A single lysine stands out among the arginines of this site, where a helix meets a group of strands on a Peptidase S24/S26A/S26B/S26C domain-containing protein from Oxalobacteraceae. The binder is a nanobody. All structures and outcomes here are computed rather than measured, with each mutation judged by how its predicted interface scores.

Target sequence, possibly one domain of the protein: MTRLCEVLGITPRWLLYGEAERTTADLLPGAMPVHVTGPDDDGHIQIPMVTLRLQAGVTGFQTETDRRDGGTFGVRKRVIAQKNLSPDKLVAIPVQGESMEPALYDGDIVVIDTADKRPVDGVVFAVNYEGEAIVKRLSRDAGDWWLTSDNIDQRKYHRKICRGEACIIVGRVVLRETLRV

Starting nanobody: QVQLVESGGGLVQAGGSLRLSCAVSGRTVDDLDMGWFRQAPGKEREFVAGIDALFGFRYVADSAKGRFTISRDNAKNSVYLQMDSLKPEDTALYYCAAARRDVDRLLDEPDEYDYWGQGTQVTVSS

Predicted structure:
Amino acid sequence: MTRLCEVLGITPRWLLYGEAERTTADLLPGAMPVHVTGPDDDGHIQIPMVTLRLQAGVTGFQTETDRRDGGTFGVRKRVIAQKNLSPDKLVAIPVQGESMEPALYDGDIVVIDTADKRPVDGVVFAVNYEGEAIVKRLSRDAGDWWLTSDNIDQRKYHRKICRGEACIIVGRVVLRETLRV
Amino acid sequence: QVQLVESGGGLVQAGGSLRLSCAVSGRTVDDLDMGWFRQAPGKEREFVAGIDALFGFRYVADSAKGRFTISRDNAKNSVYLQMDSLKPEDTALYYCAAARRDVDRLLDEPDEYDYWGQGTQVTVSS
């Protein structure tokens, strides 16, 4: 866990919190567990953590968030600008399972650009597949789109056809954070 | 442990093309954010192009936009810089750089990279 902290500009927060503040959670809005505070710390955008649900009878999808339950995920503004992303179109979800190893590990956080839903061969997308949010690599083969897993065990993680209302593309995965090194 | 070896530099006439290669060892190339930087004599090291590890986003410096293309070949564990429409001001020592994919990365910041190659010289004659 990397935290960047710097004492510059904390006097107002010390006054607001007081010396007796006992909670360690969210001492500062948008704070990161890193040791530097400066333009980079102040230059973060908070991305909502969401649950992705299919909307009945519609070919689209609906994000279902409870910010208190899901929290947020901070991303440096410069990274968002460098990738030409629109912050208001970004959502974050946790990766579940081992199917995308070694690219993505269980518990990794991925950021999804919901403005980019056009399938592209070889690109990682978040999809709602049969009601569940999953992260897979799309592959174009024999006139169909397929959800493929990066894991070498292709018998266990075999590809699945992405077709119709059972497979709704949520957006392109554009960032990942992992605790594994 | 990670080692980067550049090749493909040389002398070329203005308007010509070169393709630089960066061979990666010690780690698979798709596990690394990769960048190309250059340094002309008496100048600061300058970002040229970068590609992120997992998702293939590319970022090219304004001075190279439309002329240079970065690509990755997982089978050969290499990254390439295709340089077209070369100009004399492109003359520099070109470095390959790499960083592990464990946090968000600014591809154009040299301090964000952990590993550097020795460089390959590109000289563009008038």

Numbering runs sequentially along each chain, not by an antibody scheme. Mutations are always in the binder.

## Trial 1: Glu112Gln

In CDR3, Glu112 forms a salt bridge with target Arg76. What happens when Glu112Gln keeps the shape but removes the charge?

Result: Predicted affinity falls sharply, and the nanobody can no longer be placed reliably. The charge itself probably matters, since glutamine could still offer hydrogen bonds.

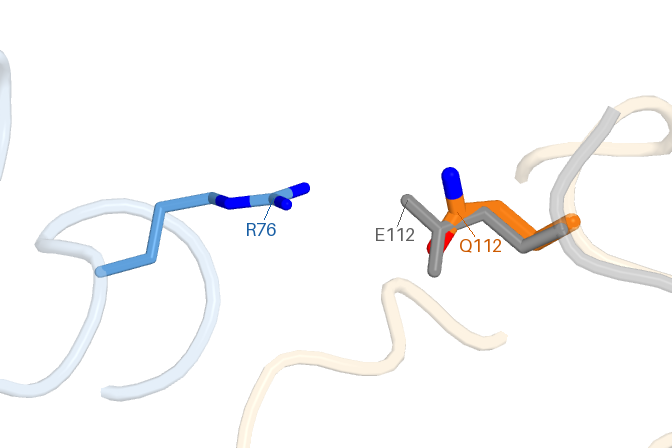
Glu112Gln beside target Arg76, with the old side chain gray, the new one orange and the target blue. Here and below, any dashes link polar atoms that lie close in one sampled model; the description keeps to bonds found in a majority of the models.

## Trial 2: Asp52Glu/Leu106Asp

Asp52 in CDR2 pairs with target Lys83, while Leu106 in CDR3 rests against target Arg76, Arg78 and Val79. How does Asp52Glu/Leu106Asp fare?

Result: It scores far below the running best, with no dependable binding geometry. This trial alone cannot divide the blame between the two mutations.

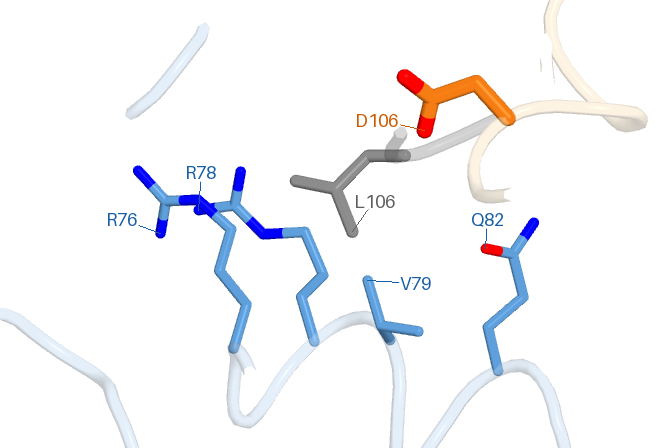
Leu106Asp among target Arg76, Arg78, Val79 and Gln82.

## Trial 3: Asp108Gly

Asp108 in CDR3 makes a salt bridge to Arg78 and a hydrogen bond to Gln82, both on the target helix. What does Asp108Gly do?

Result: The variant is a much poorer predicted binder, and its position is uncertain. Glycine has no side chain to offer either partner and may also loosen the loop.

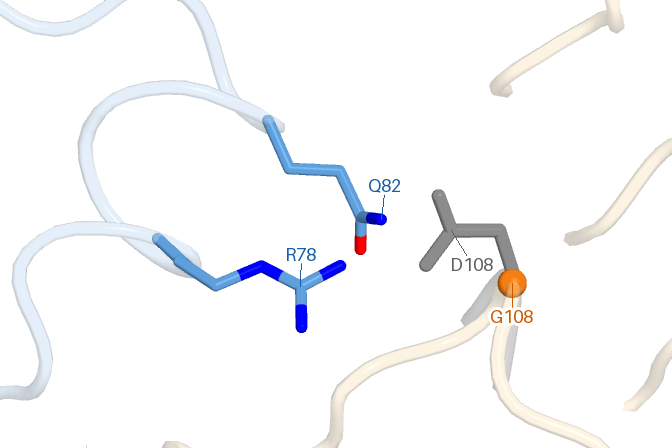
Asp108Gly laid onto the earlier pose, with target Arg78 and Gln82.

## Trial 4: Tyr59Ser

Tyr59 in CDR2 lies against target Gln82. What follows when Tyr59Ser keeps a hydroxyl but drops the ring?

Result: The mutation is predicted to be harmful, though less so than the previous ones. No trustworthy arrangement emerges, but serine is plausibly too short to cover the glutamine.

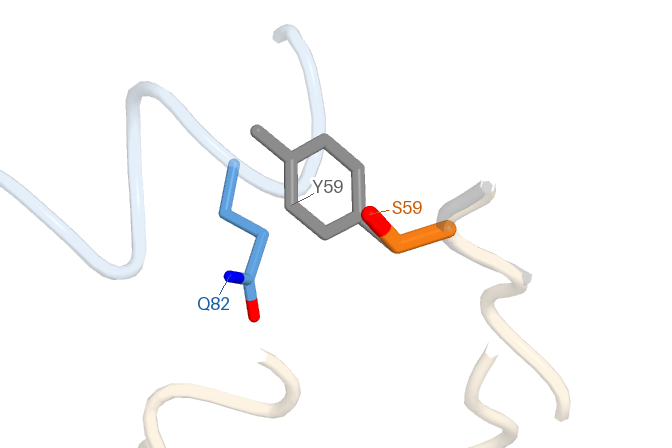
Tyr59Ser superimposed on the earlier pose, next to target Gln82.

## Trial 5: Leu106Asp

Two of the target residues that Leu106 touches, Arg76 and Arg78, are positive, while Val79 is nonpolar. How does Leu106Asp do alone?

Result: Predicted affinity falls steeply, leaving no well-defined complex. This mutation is enough to account for trial 2. Leucine probably covers the valine and the hydrocarbon stems of the arginines, which a short carboxylate cannot do despite its complementary charge.

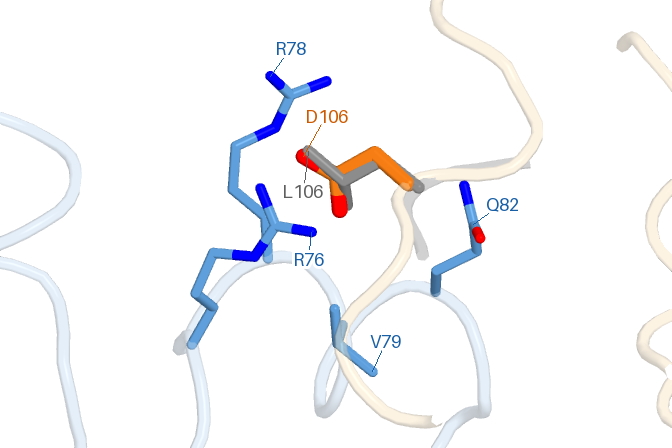
Leu106Asp laid onto the earlier pose, with target Arg76, Arg78, Val79 and Gln82.

## Trial 6: Phe57Trp

Phe57 in CDR2 sits against target Lys83, Arg172 and Val174. How is the larger ring of Phe57Trp received?

Result: The modelled interface deteriorates. Tryptophan keeps Arg172 and Val174 but loses Lys83, and binder Leu107 no longer packs against target Gln82. The extra bulk may shift the nanobody against the helix.

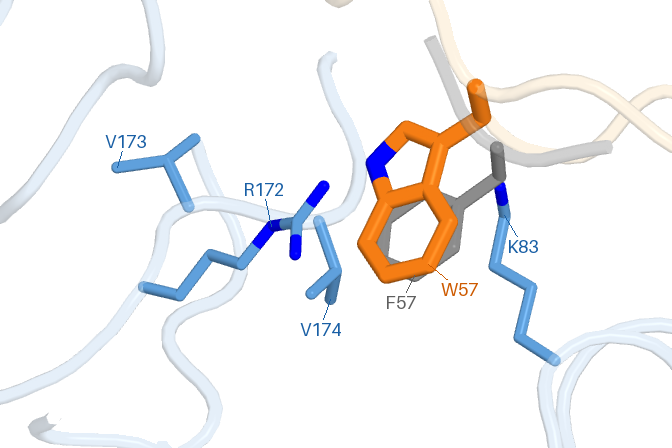
Phe57Trp with target Lys83, Arg172, Val173 and Val174.

## Trial 7: Phe55Tyr

Phe55 in CDR2 nestles among target strand residues Val124, Val173, Val174, Leu175 and Arg176, and its backbone hydrogen-bonds to target Arg172. What difference does the added hydroxyl of Phe55Tyr make?

Result: The variant scores below the running best. Tyrosine retains only the packing with Val173 and Val174, which suggests that this largely hydrophobic patch accommodates a polar tip poorly.

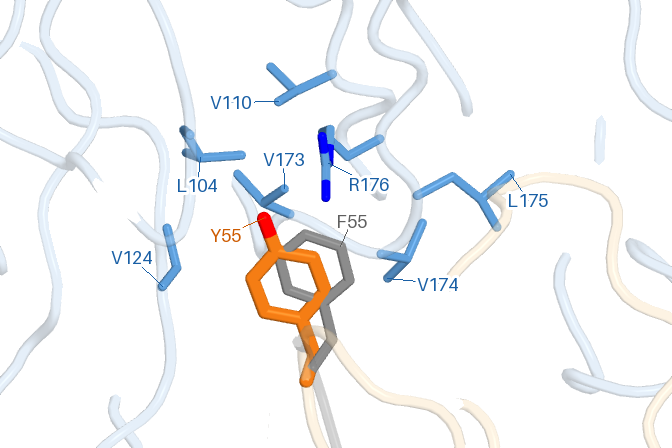
Phe55Tyr amid target residues including Val124, Val173, Val174 and Leu175.

## Trial 8: Asp102Arg/Asp104Gly

In CDR3, Asp102 only grazes target Arg176, and Asp104 makes a backbone hydrogen bond to target Arg76. Where does Asp102Arg/Asp104Gly lead?

Result: It gives a far poorer predicted binder with no settled placement. Losing two acids and adding an arginine probably suits this basic surface badly, although neither mutation is isolated.

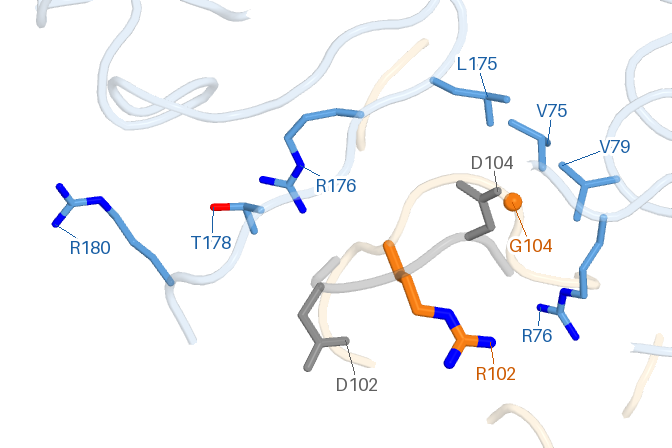
Asp102Arg/Asp104Gly overlaid on the earlier pose, near target Arg76, Val79, Arg176 and Arg180.

## Trial 9: Asp104Tyr

Asp104 bonds to target Arg76 through its backbone. What happens when Asp104Tyr makes the side chain aromatic?

Result: The mutation is predicted to be very harmful, and the docking becomes uncertain. A backbone bond does not explain this by itself. The negative charge near Arg76 may matter, or the ring may not fit.

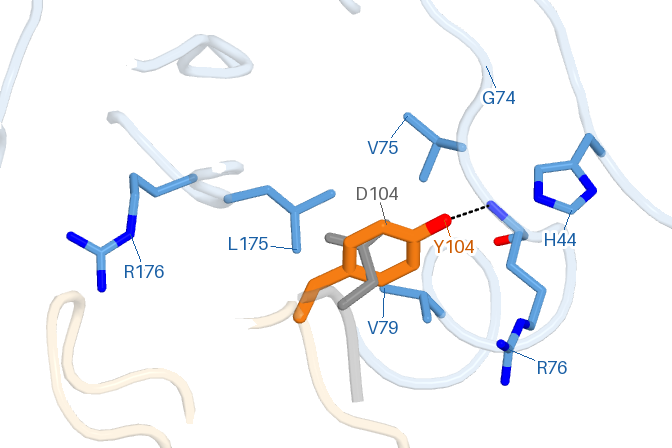
Asp104Tyr with nearby target residues, including His44, Val75, Arg76 and Val79.

## Trial 10: Gly56Asp/Val103Ser

Neither Gly56 in CDR2 nor Val103 in CDR3 touches the target consistently. What comes of making both polar with Gly56Asp/Val103Ser?

Result: The modelled interface improves greatly, and this variant replaces the starting design as the running best. Ser103 lies against target Leu175 and Arg176 and hydrogen-bonds to the latter's backbone, while Asp56 brushes target Arg172. Packing is lost between binder Arg101 and target Arg176, and between binder Leu107 and target Gln82. Serine may anchor the loop to the strand while aspartate adds favorable charge, but their shares cannot be separated.

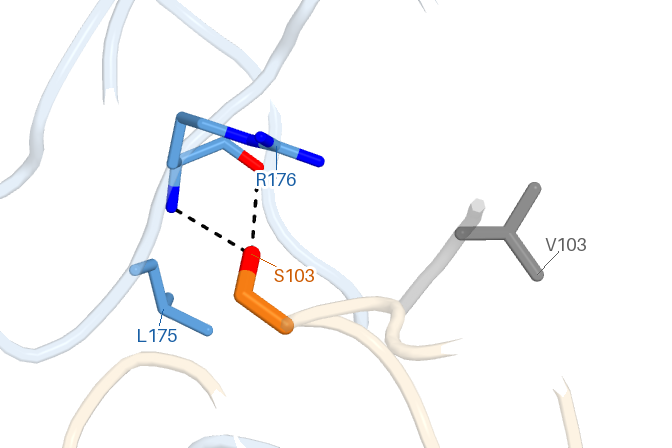
Val103Ser beside target Leu175 and Arg176, with the old binder laid onto the new pose.

## Trial 11: Glu109Tyr/Glu112Tyr

In CDR3, Glu109 leans on target Arg78 and forms a salt bridge with it, while Glu112 pairs with target Arg76. Aromatic rings can stack on arginines, so how does Glu109Tyr/Glu112Tyr compare?

Result: It scores far below the running best and yields no reliable complex. As in trial 1, lost charge pairing is the likely cause, though the role of position 109 alone is untested.

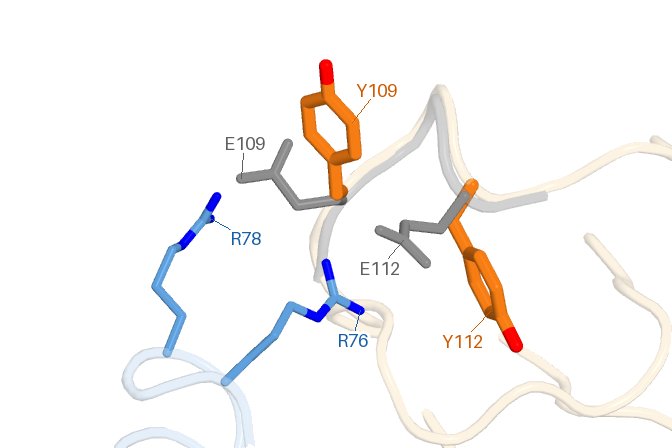
Glu109Tyr/Glu112Tyr placed on the earlier pose, with target Arg76 and Arg78.

## Trial 12: Leu107Phe

Leu107 in CDR3 now holds target Gln82 through a backbone hydrogen bond. What is the effect of Leu107Phe?

Result: It is predicted to be harmless, scoring about the same, and is not carried forward. The backbone bond survives, which may explain the tolerance. Elsewhere, binder Phe57 trades target Gln82 for Arg172 and Val174, binder Tyr59 gains a hydrogen bond to target Lys83, and binder Glu109 loses its packing with target Arg78.

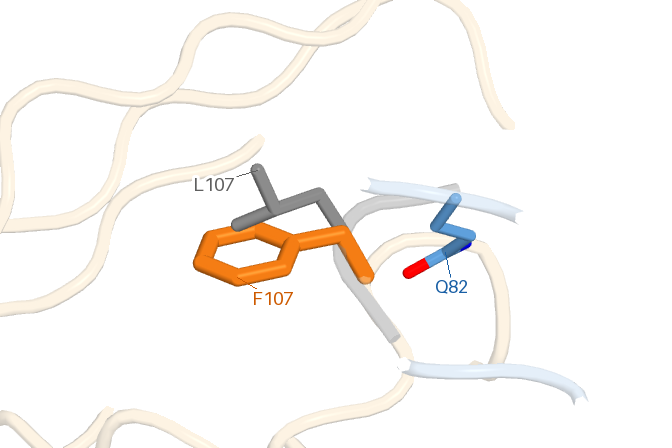
Leu107Phe next to target Gln82.

## Trial 13: Arg58Thr/Leu106Lys

Arg58 in CDR2 has no lasting target contact, whereas Leu106 covers target Arg76, Arg78 and Val79. How does the design respond to Arg58Thr/Leu106Lys?

Result: The modelled interface deteriorates severely. Thr58 stays unengaged, and Lys106 keeps only Arg78, bringing like charges together. Some new contacts form elsewhere, but binder Asp104, Asp108 and Glu109 each lose an interaction. Repulsion and lost nonpolar packing at 106 are plausible causes, though Arg58Thr may contribute.

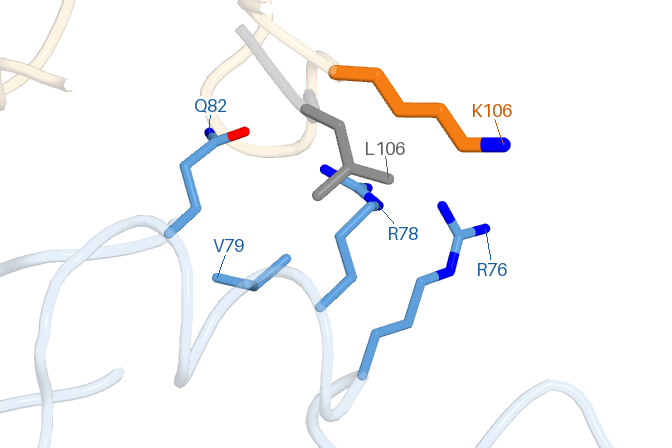
Leu106Lys among target Arg76, Arg78, Val79 and Gln82.

## Trial 14: Leu107Asp

Leu107 has its backbone bond to target Gln82, on a helix bearing positive charges. What does an acid do here, in Leu107Asp?

Result: Predicted affinity falls a long way. The backbone bond persists and binder Phe57 changes partners just as in trial 12, so the contacts do not explain the loss. Since leucine and phenylalanine both serve, the loop may need a hydrophobic residue here to hold its shape.

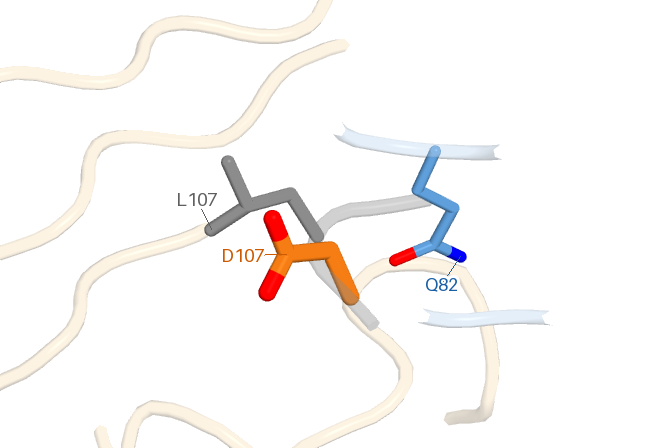
Leu107Asp next to target Gln82.

## Trial 15: Asp52Glu

Asp52 in CDR2 forms a salt bridge with target Lys83. What happens when Asp52Glu, without an accompanying mutation, lengthens it by one carbon?

Result: Predicted affinity rises, and the variant becomes the running best. The salt bridge remains, binder Phe55 gains target Leu104, and binder Phe57 moves from target Gln82 to Arg172 and Val174. Those shifts also appear in variants that bring no gain, so they are not a full explanation. The longer acid may simply reach the lysine more comfortably. Its pairing with Leu106Asp in trial 2 shows how little a double mutant can say about one of its parts.

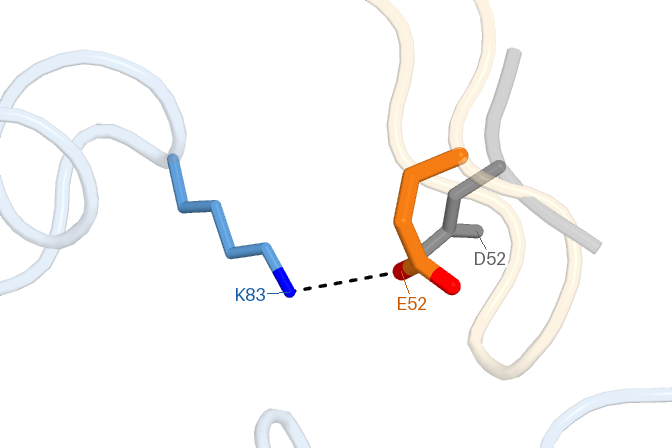
Asp52Glu beside target Lys83.

## Trial 16: Ser103Glu

In the running best, Ser103 touches target Leu175, hydrogen-bonds to the backbone of target Arg176 and uses its own backbone to bond to target Lys83. How does Ser103Glu fare between these basic neighbors?

Result: The variant is a much poorer predicted binder and is set aside. Glutamate lies against target Arg176 and Glu177, with both hydrogen bonds gone. It is probably too long for this spot, and the target's own glutamate may repel it.

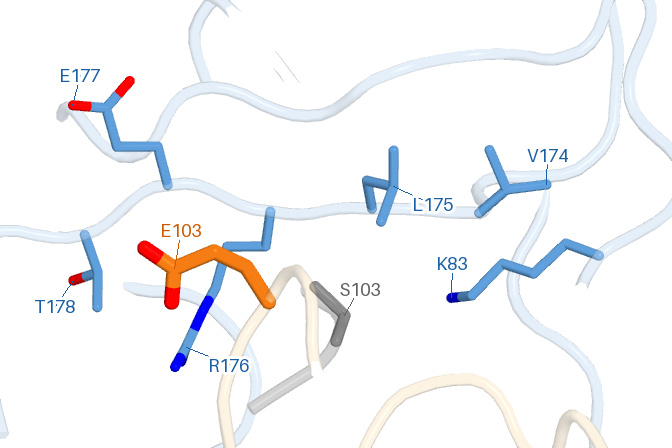
Ser103Glu with target residues including Lys83, Leu175, Arg176 and Glu177.

## What the target wants

The best design overall is Asp52Glu/Gly56Asp/Val103Ser, which scores far above the start and has a confidently predicted interface.

Final sequence: QVQLVESGGGLVQAGGSLRLSCAVSGRTVDDLDMGWFRQAPGKEREFVAGIEALFDFRYVADSAKGRFTISRDNAKNSVYLQMDSLKPEDTALYYCAAARRDSDRLLDEPDEYDYWGQGTQVTVSS

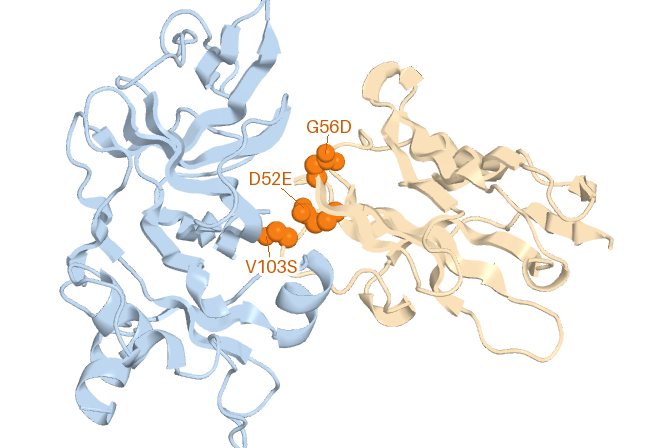
The whole final complex, with the target pale blue, the binder pale orange and the side chains of Asp52Glu/Gly56Asp/Val103Ser as orange spheres.

The predictions favor a binder that meets the target's positive charges with well-placed acids: Glu52 for target Lys83, Asp104 and Glu112 for target Arg76, and Asp108 and Glu109 for target Arg78. They also favor closely fitted packing, with binder Phe55 and Phe57 on the hydrophobic strands, Leu106 over target Val79 and its neighboring arginines, and Tyr59 against target Gln82. A small hydrogen-bonding serine at binder position 103 is favored together with Asp56, and position 107 accepts leucine or phenylalanine.

They argue against removing the CDR3 acids that face arginines, enlarging the rings at 55 and 57, or shrinking Tyr59 to serine. Nor is negative charge welcome everywhere on the binder: although the site is basic, an acid at 103, 106 or 107 sharply lowers predicted affinity.